# Mutating a minibinder against a phage tail assembly protein

The target is a phage tail assembly protein from Enterobacteriaceae.

Target sequence: MNKENVVTLDKPVVRGEQIIDQVTLMKPTAGTLRGVSLAAVANAEVDALIKVLPRMTAPMLTEQELAALELPDLVALAGKVVGFLSPSSAQ

Starting binder: SEADKFRKRLEKALEKANDEDAYLRVLFRFAVLALASKDREERKALFKVVIEAIEDAIEEKDFDPERFEKLKKFLERRLKKLEKEDQ

Co-folded model of the target and the binder:
Amino acid sequence: MNKENVVTLDKPVVRGEQIIDQVTLMKPTAGTLRGVSLAAVANAEVDALIKVLPRMTAPMLTEQELAALELPDLVALAGKVVGFLSPSSAQ
Amino acid sequence: SEADKFRKRLEKALEKANDEDAYLRVLFRFAVLALASKDREERKALFKVVIEAIEDAIEEKDFDPERFEKLKKFLERRLKKLEKEDQ
């Protein structure tokens, strides 16, 4: 259960002396999606994903850090986000 | 089939992509959609569709292949993991 929502980054995020190599995706609430098009998130549009991911990551990743990720790492995070929006992801 | 519909949607979106970044944005979207699929057999089929499209782009387009290769290798790793879990 915990491991299902954890993404290990191929290229860690460096924040000063801190290195972030694992990120936990939190299940979204209605507040998580406020101000962002649900259809855009569900269709994996990059701009929408970068707006919601800071609200769904622990430790929190900023929009700037997300925009700097290599594509595979962003795909892995986005897959969890889109997966949460599917009916079978409900618990 | 859902894989055939997915392939047609991907091909149509790629026809509209005019440069390397547009191509990668389409491949990114479809890679995410494939990864998010809940049905294991469908997910494996969708991975193969996206991988094939990436291989075609590397071979047929005059793009820098590095970003495409990284995305392809990621999807291949995930596909192999799924195939091992099916036992």

Every structure and binding effect described here is a computed prediction, not a measurement.

## Step 1: Leu71 to Val, Phe74 to Met

In the binder's fourth helix, Leu71 grazes target Pro72 and Val75, while Phe74 rests against both and Ala76. Would Val71 and Met74 improve on the parent, the best design so far?

Prediction: No, a setback. Val71 meets the target's own Leu71, but Met74 misses Ala76, perhaps covering this nonpolar patch less well than a ring.

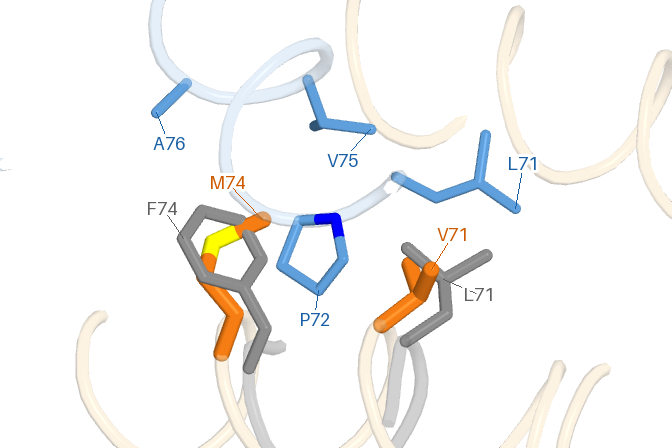
Binder Leu71 to Val and Phe74 to Met near target Leu71, Pro72, Val75 and Ala76, with old side chains gray, new ones orange and target residues blue. The close-ups each come from a single predicted structure, whose polar contacts are dashed; a bond that most other predictions lack is treated as absent in the text.

## Step 2: Lys38 to Gln, Arg43 to Glu

The binder's loop residue Lys38 hydrogen-bonds to the target's Gly83 backbone and touches Ser88; Arg43 has no lasting contact. Is the Gln38/Glu43 variant predicted to bind worse?

Prediction: Yes, worse. Glu43 stays uninvolved, and Gln38 only brushes target Gly83 and Ser86. The missing hydrogen bond may matter.

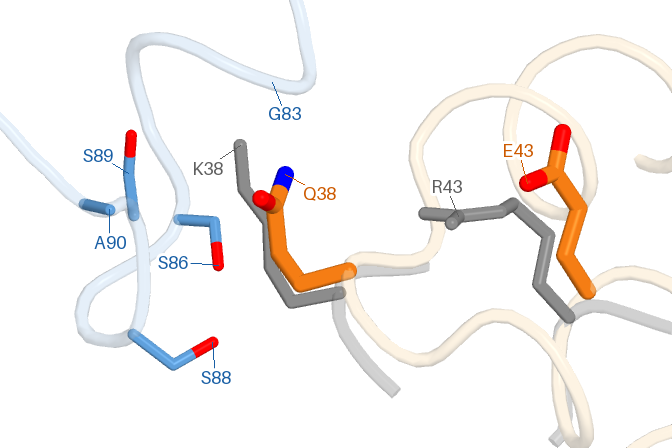
Lys38 to Gln and Arg43 to Glu, with target Gly83, Ser86 and Ser88.

## Step 3: Ala31 to Lys, Leu33 to Trp

In the binder's second helix, Ala31 sits against target Val75, and Leu33 skims Ala42, Asn43 and Val82. With Lys31 and Trp33, is binding predicted to drop?

Prediction: Yes, steeply. No reliable binding arrangement emerges. A charge against valine, or tryptophan's bulk, could be responsible.

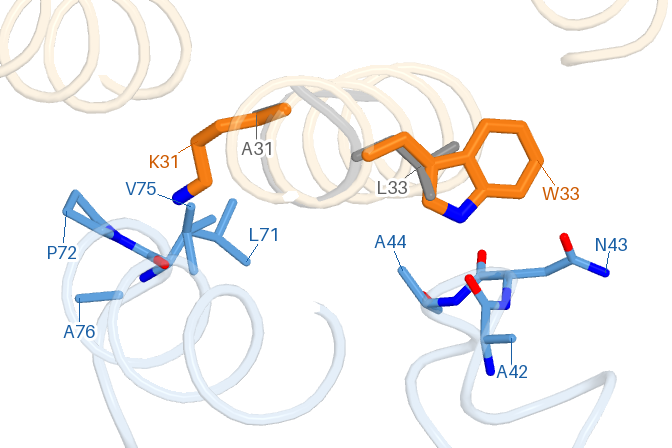
Ala31 to Lys and Leu33 to Trp, overlaid on the parent's pose, with target Ala42, Asn43 and Val75.

## Step 4: Lys38 to Gln, Phe74 to Gly

Binder Lys38 holds the target's Gly83 backbone, and Phe74 covers Pro72, Val75 and Ala76. Would Gln38 and Gly74 be an improvement?

Prediction: No, a lateral change, so the parent stays. This time Gln38 keeps the hydrogen bond. Gly74 hardly touches anything, but binder Leu71 reaches target Pro72, and binder Arg78 meets Ala76 and hydrogen-bonds to Thr8's backbone, possibly compensating.

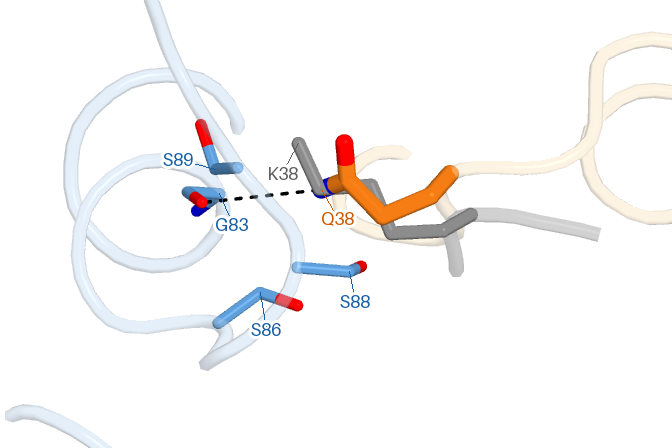
Lys38 to Gln with target Gly83, Ser86 and Ser88.

## Step 5: Arg25 to Ser, Phe28 to Tyr

Binder Arg25 grazes target Val46, while Phe28 nestles among Val46, Leu49, Leu74 and Val75. Is the Ser25/Tyr28 variant expected to bind worse?

Prediction: Yes, far worse. Ser25 loses touch. Tyr28 hydrogen-bonds to the target's Ala44 backbone but leaves Leu49, suggesting that a hydroxyl pulls the ring from its hydrophobic seat.

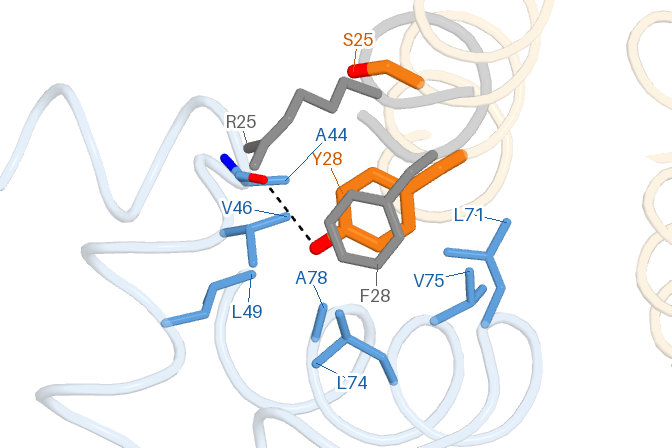
Arg25 to Ser and Phe28 to Tyr with target Ala44, Val46, Leu49 and Val75.

## Step 6: Arg29 to Lys, Leu35 to Val

On the second helix, binder Arg29 leans on target Ala44, and Leu35 on Val75 and Gly79. Suppose they become Lys and Val: does predicted binding fall?

Prediction: No, it rises, and this variant becomes the parent. Lys29 touches target Asn43 and Ala44 and forms a salt bridge with Glu45; Val35 retains only Gly79. The charge pair plausibly helps, though neither mutation is tested alone.

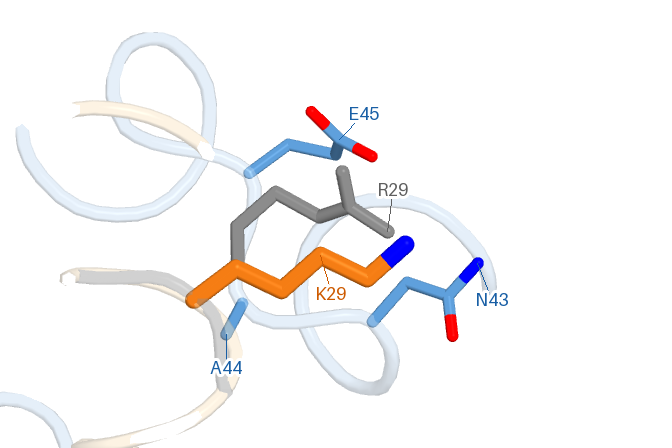
Arg29 to Lys with target Asn43, Ala44 and Glu45.

## Step 7: Lys29 to Arg, Phe74 to Leu

Binder Lys29 now pairs with target Glu45, and Phe74 still spans Pro72, Val75 and Ala76. Would Arg29 and Leu74 serve better?

Prediction: No, a setback. Arg29 hydrogen-bonds to the target's Asn43 backbone but forms no salt bridge, Leu74 misses Ala76, and binder Ala31 leaves Val75. Any of these losses could contribute.

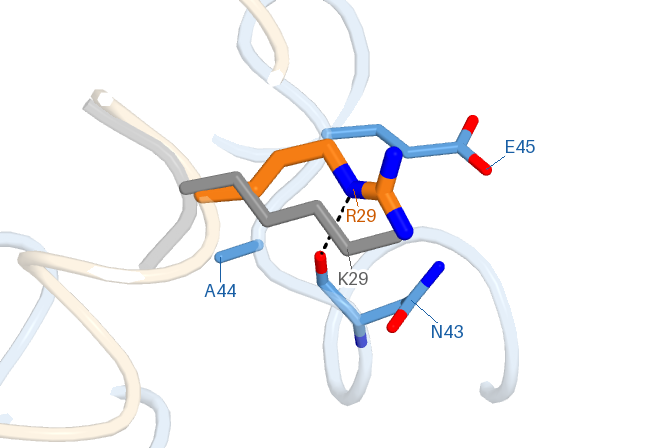
Lys29 to Arg with target Asn43, Ala44 and Glu45.

## Step 8: Ala36 to Gly, Asp56 to Asn

Binder Ala36 fits against target Gly79 and Val82; Asp56 makes no steady contact. Is modelled binding worse with Gly36 and Asn56?

Prediction: Yes, worse. Asn56 remains uninvolved, and Gly36 merely skims the surface. Removing the methyl group probably loosens both the packing and the helix.

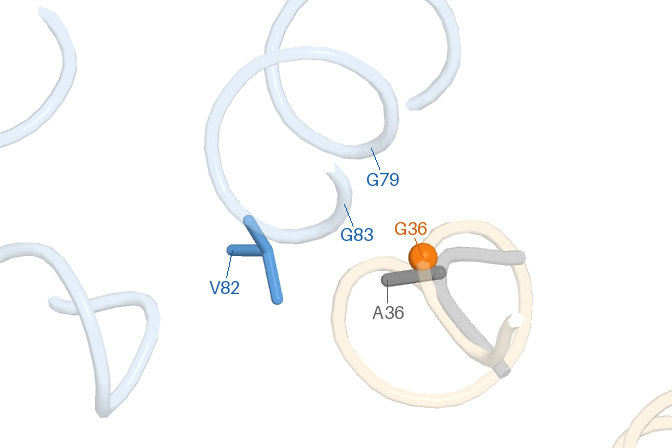
Ala36 to Gly with target Gly79, Val82 and Gly83.

## Step 9: Lys29 to Ile, Val32 to Leu

Binder Lys29 bridges to target Glu45, while Val32 sits among Ala44, Val75, Ala78 and Val82. Given Ile29 and Leu32, should we expect binding to drop?

Prediction: Yes, sharply, with no dependable placement on the target. Isoleucine cannot form the salt bridge, and leucine may overfill the space.

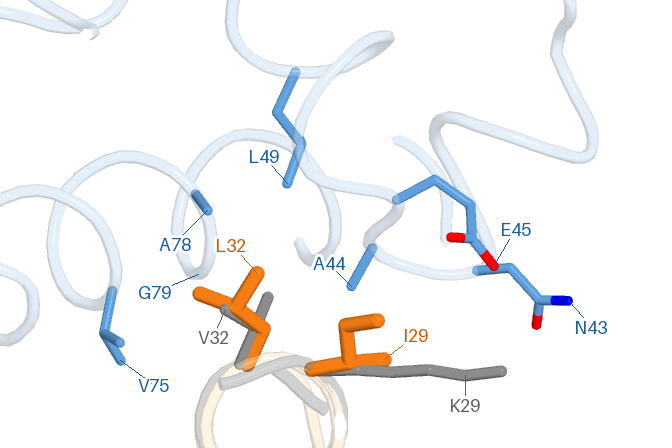
Lys29 to Ile and Val32 to Leu, overlaid on the parent's pose, with target Ala44, Glu45 and Ala78.

## Step 10: Lys38 to Ala, Lys70 to Val

Binder Lys38 hydrogen-bonds to target Gly83, and Lys70, on the fourth helix, forms a salt bridge with Glu70. Would Ala38 and Val70 beat the parent?

Prediction: No, a large setback. Val70 touches target Pro72, but neither replacement can make those polar links, and binder Lys29 loses its bridge too. Together these losses likely explain the fall.

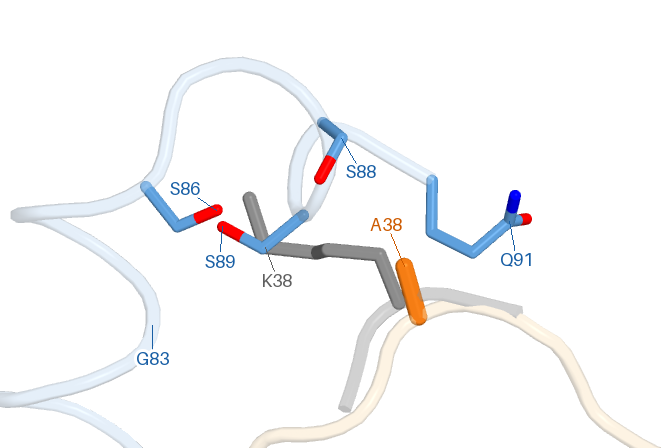
Lys38 to Ala with target Gly83, Ser88 and Gln91.

## Step 11: Lys38 to Val, Phe74 to Gln

Binder Lys38 engages target Gly83 and Ser88; Phe74 lies over Pro72, Val75 and Ala76. Is the Val38/Gln74 variant a poorer predicted binder?

Prediction: Yes, much poorer. Val38 keeps only Ser88. Gln74 hydrogen-bonds to the target's Pro72 backbone but abandons Val75 and Ala76, apparently too little return for the lost contacts.

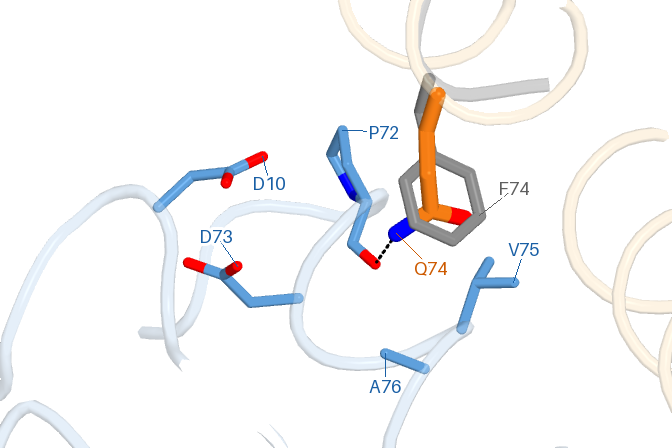
Phe74 to Gln with target Pro72, Val75 and Ala76.

## Step 12: Asp39 to Glu, Leu71 to Trp

The binder's loop residue Asp39 has no stable contact, and its Leu71 brushes target Pro72 and Val75. With Glu39 and Trp71, does computed binding drop?

Prediction: Yes, greatly. Trp71 presses on target Leu71 and Val75, but binder Lys29 loses its bridge, Lys38 leaves Ser88 and Phe74 leaves Ala76. The large ring may disturb the wider fit.

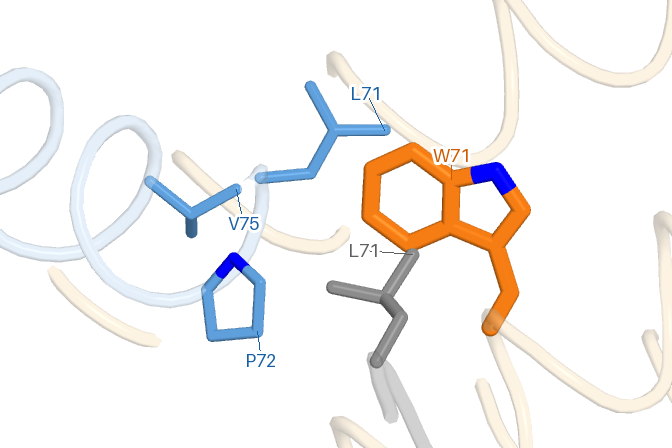
Binder Leu71 to Trp with target Leu71, Pro72 and Val75.

## Step 13: Arg25 to Gln, Lys70 to Met

Binder Arg25 lightly touches target Val46 and Asp47, and Lys70 pairs with Glu70. Would switching to Gln25 and Met70 help?

Prediction: No, a setback. Gln25 loses contact, and Met70 trades the salt bridge for target Pro72. Both remove positive charge near acidic target residues, a plausible cost.

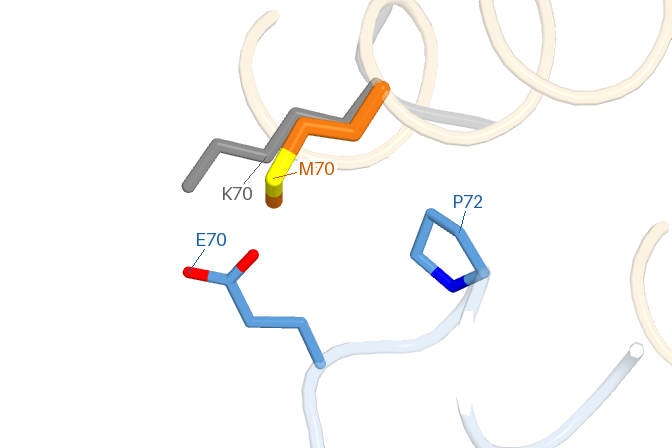
Lys70 to Met with target Glu70 and Pro72.

## Step 14: Val32 to Glu, Asp39 to Asn

Binder Val32 is surrounded by target Ala44, Val75, Ala78 and Val82, whereas Asp39 holds nothing. Are Glu32 and Asn39 worse for predicted binding?

Prediction: Yes, far worse, and no trustworthy complex forms. Burying a charge among nonpolar residues is the likeliest problem.

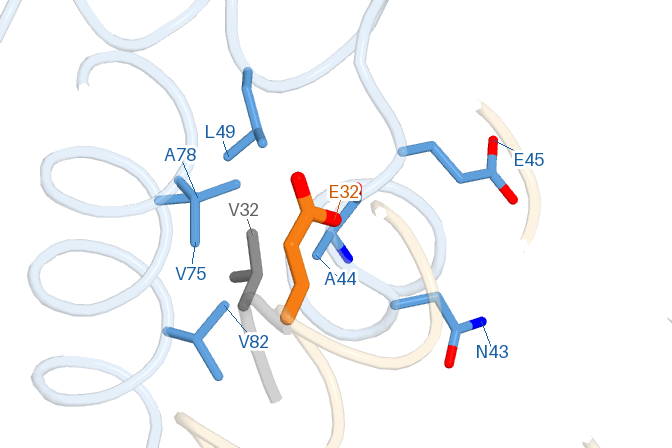
Val32 to Glu with target Ala44, Val75, Ala78 and Val82.

## Step 15: Lys29 to Met, Lys70 to Asn

These binder lysines pair with target Glu45 and Glu70, respectively. Assume Met29 and Asn70 replace them: is binding expected to fall?

Prediction: Yes, a long way. Met29 only grazes target Asn43 and Ala44, and Asn70 meets Pro72. Neutral side chains forfeit both salt bridges, which probably accounts for it.

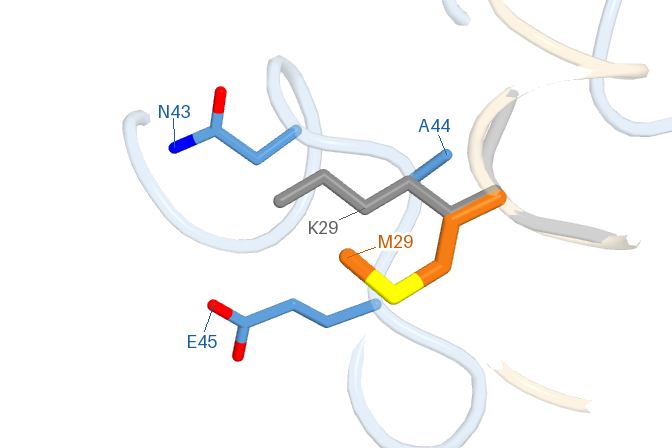
Lys29 to Met with target Asn43, Ala44 and Glu45.

## Step 16: Val32 to Ile, Lys38 to Asp

Binder Val32 contacts target Ala44, Val75, Ala78 and Val82; Lys38 holds Gly83's backbone. Would Ile32 and Asp38 improve the design?

Prediction: No, a major setback. Ile32 loses Val82, and binder Phe28 slips from target Leu49 to Leu71, hinting at crowding. Asp38 loses the hydrogen bond, as expected of a side chain that cannot donate one.

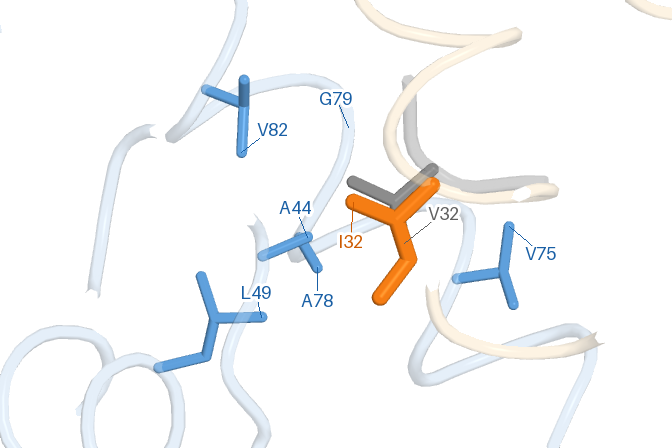
Val32 to Ile with target Ala44, Val75, Ala78 and Val82.

## Step 17: Ala31 to Met, Lys70 to Met

Binder Ala31 abuts target Val75, and Lys70 bridges to Glu70. Is predicted binding worse with methionine at both?

Prediction: Yes, much worse. Met70 again gives up the bridge, while Met31 still touches Val75. The fall exceeds step 13's, suggesting that position 31 has little room.

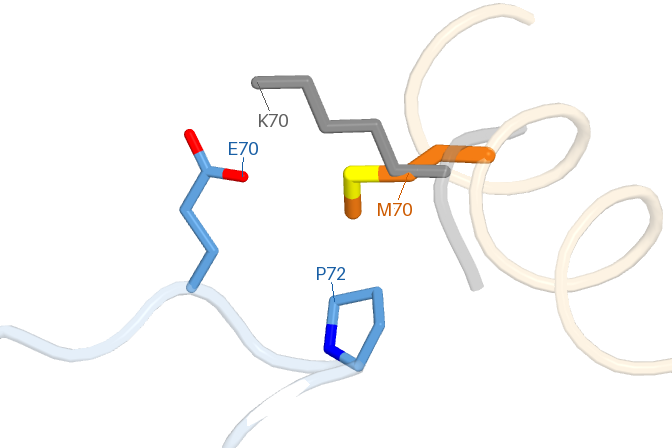
Lys70 to Met with target Glu70 and Pro72.

## Step 18: Phe28 to Trp, Ala31 to Trp

Binder Phe28 lies among target Val46, Leu49, Leu74 and Val75, with Ala31 also against Val75. If both become tryptophan, does modelled binding drop?

Prediction: Yes, heavily. Trp28 hydrogen-bonds to the target's Ala44 backbone but loses Leu49, and Trp31 reaches Pro72. The binder shifts and both lysine salt bridges break, probably to accommodate the bulk.

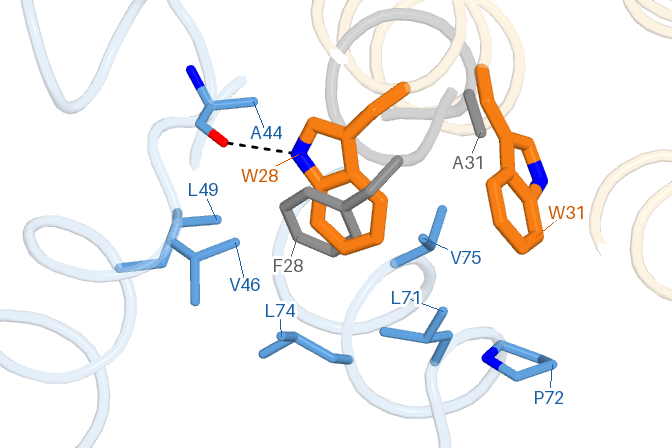
Phe28 to Trp and Ala31 to Trp with target Ala44, Leu49, Pro72 and Val75.

## Step 19: Val32 to Thr, Arg40 to His

Binder Val32 touches target Ala44, Val75, Ala78 and Val82; Arg40 has no lasting contact. Would Thr32 and His40 improve on the parent?

Prediction: Yes, an improvement, and both are kept. His40 makes no steady contact, and Thr32 retains only Ala44 and Ala78, while binder Phe28 gains Ala78 and Leu24 meets target Leu71. Threonine's compact shape may let its neighbors settle, but the contacts do not clearly explain the gain.

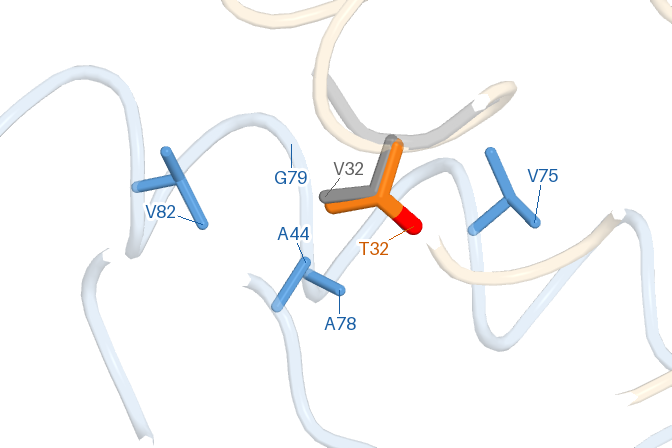
Val32 to Thr with target Ala44, Val75, Ala78 and Val82.

## What this target wants

The best design carries Lys29, Thr32, Val35 and His40. It is predicted to outperform the start, with a confidently modelled interface.

Final binder: SEADKFRKRLEKALEKANDEDAYLRVLFKFATLAVASKDHEERKALFKVVIEAIEDAIEEKDFDPERFEKLKKFLERRLKKLEKEDQ

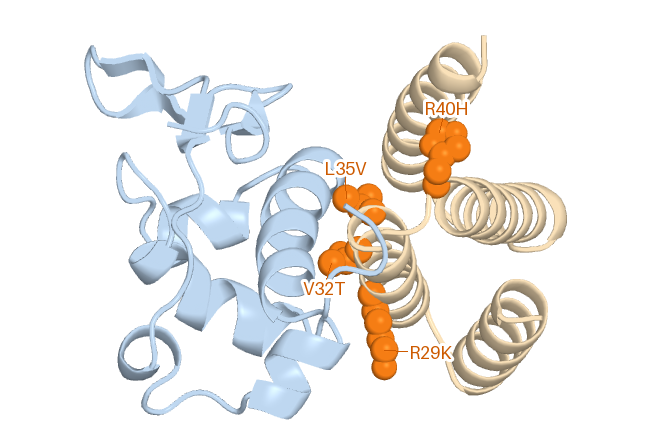
The final complex, target pale blue and binder pale orange, with side chains that differ from the start as orange spheres.

The predictions favor a closely fitted second helix: Phe28 among target Val46, Leu49, Leu74, Val75 and Ala78, accompanied by small, uncharged residues at binder positions 31, 32, 35 and 36. Binder Leu24 meets target Leu71, and Phe74 covers Pro72, Val75 and Ala76, although one variant does without that ring at no predicted cost.

Around this core, they favor positive charges facing the target's acids: binder Arg25 with Asp47, Lys29 with Glu45, Lys70 with Glu70, and Arg77 with Asp10. Binder position 38 appears to need a long hydrogen-bond donor for Gly83's backbone.

Because the mutations come in pairs, individual roles remain inferences. Still, the predictions argue against extra bulk at binder positions 28, 31, 32 and 71, charge at 31 or 32, glycine at 36, and neutral replacements for Lys29 or Lys70.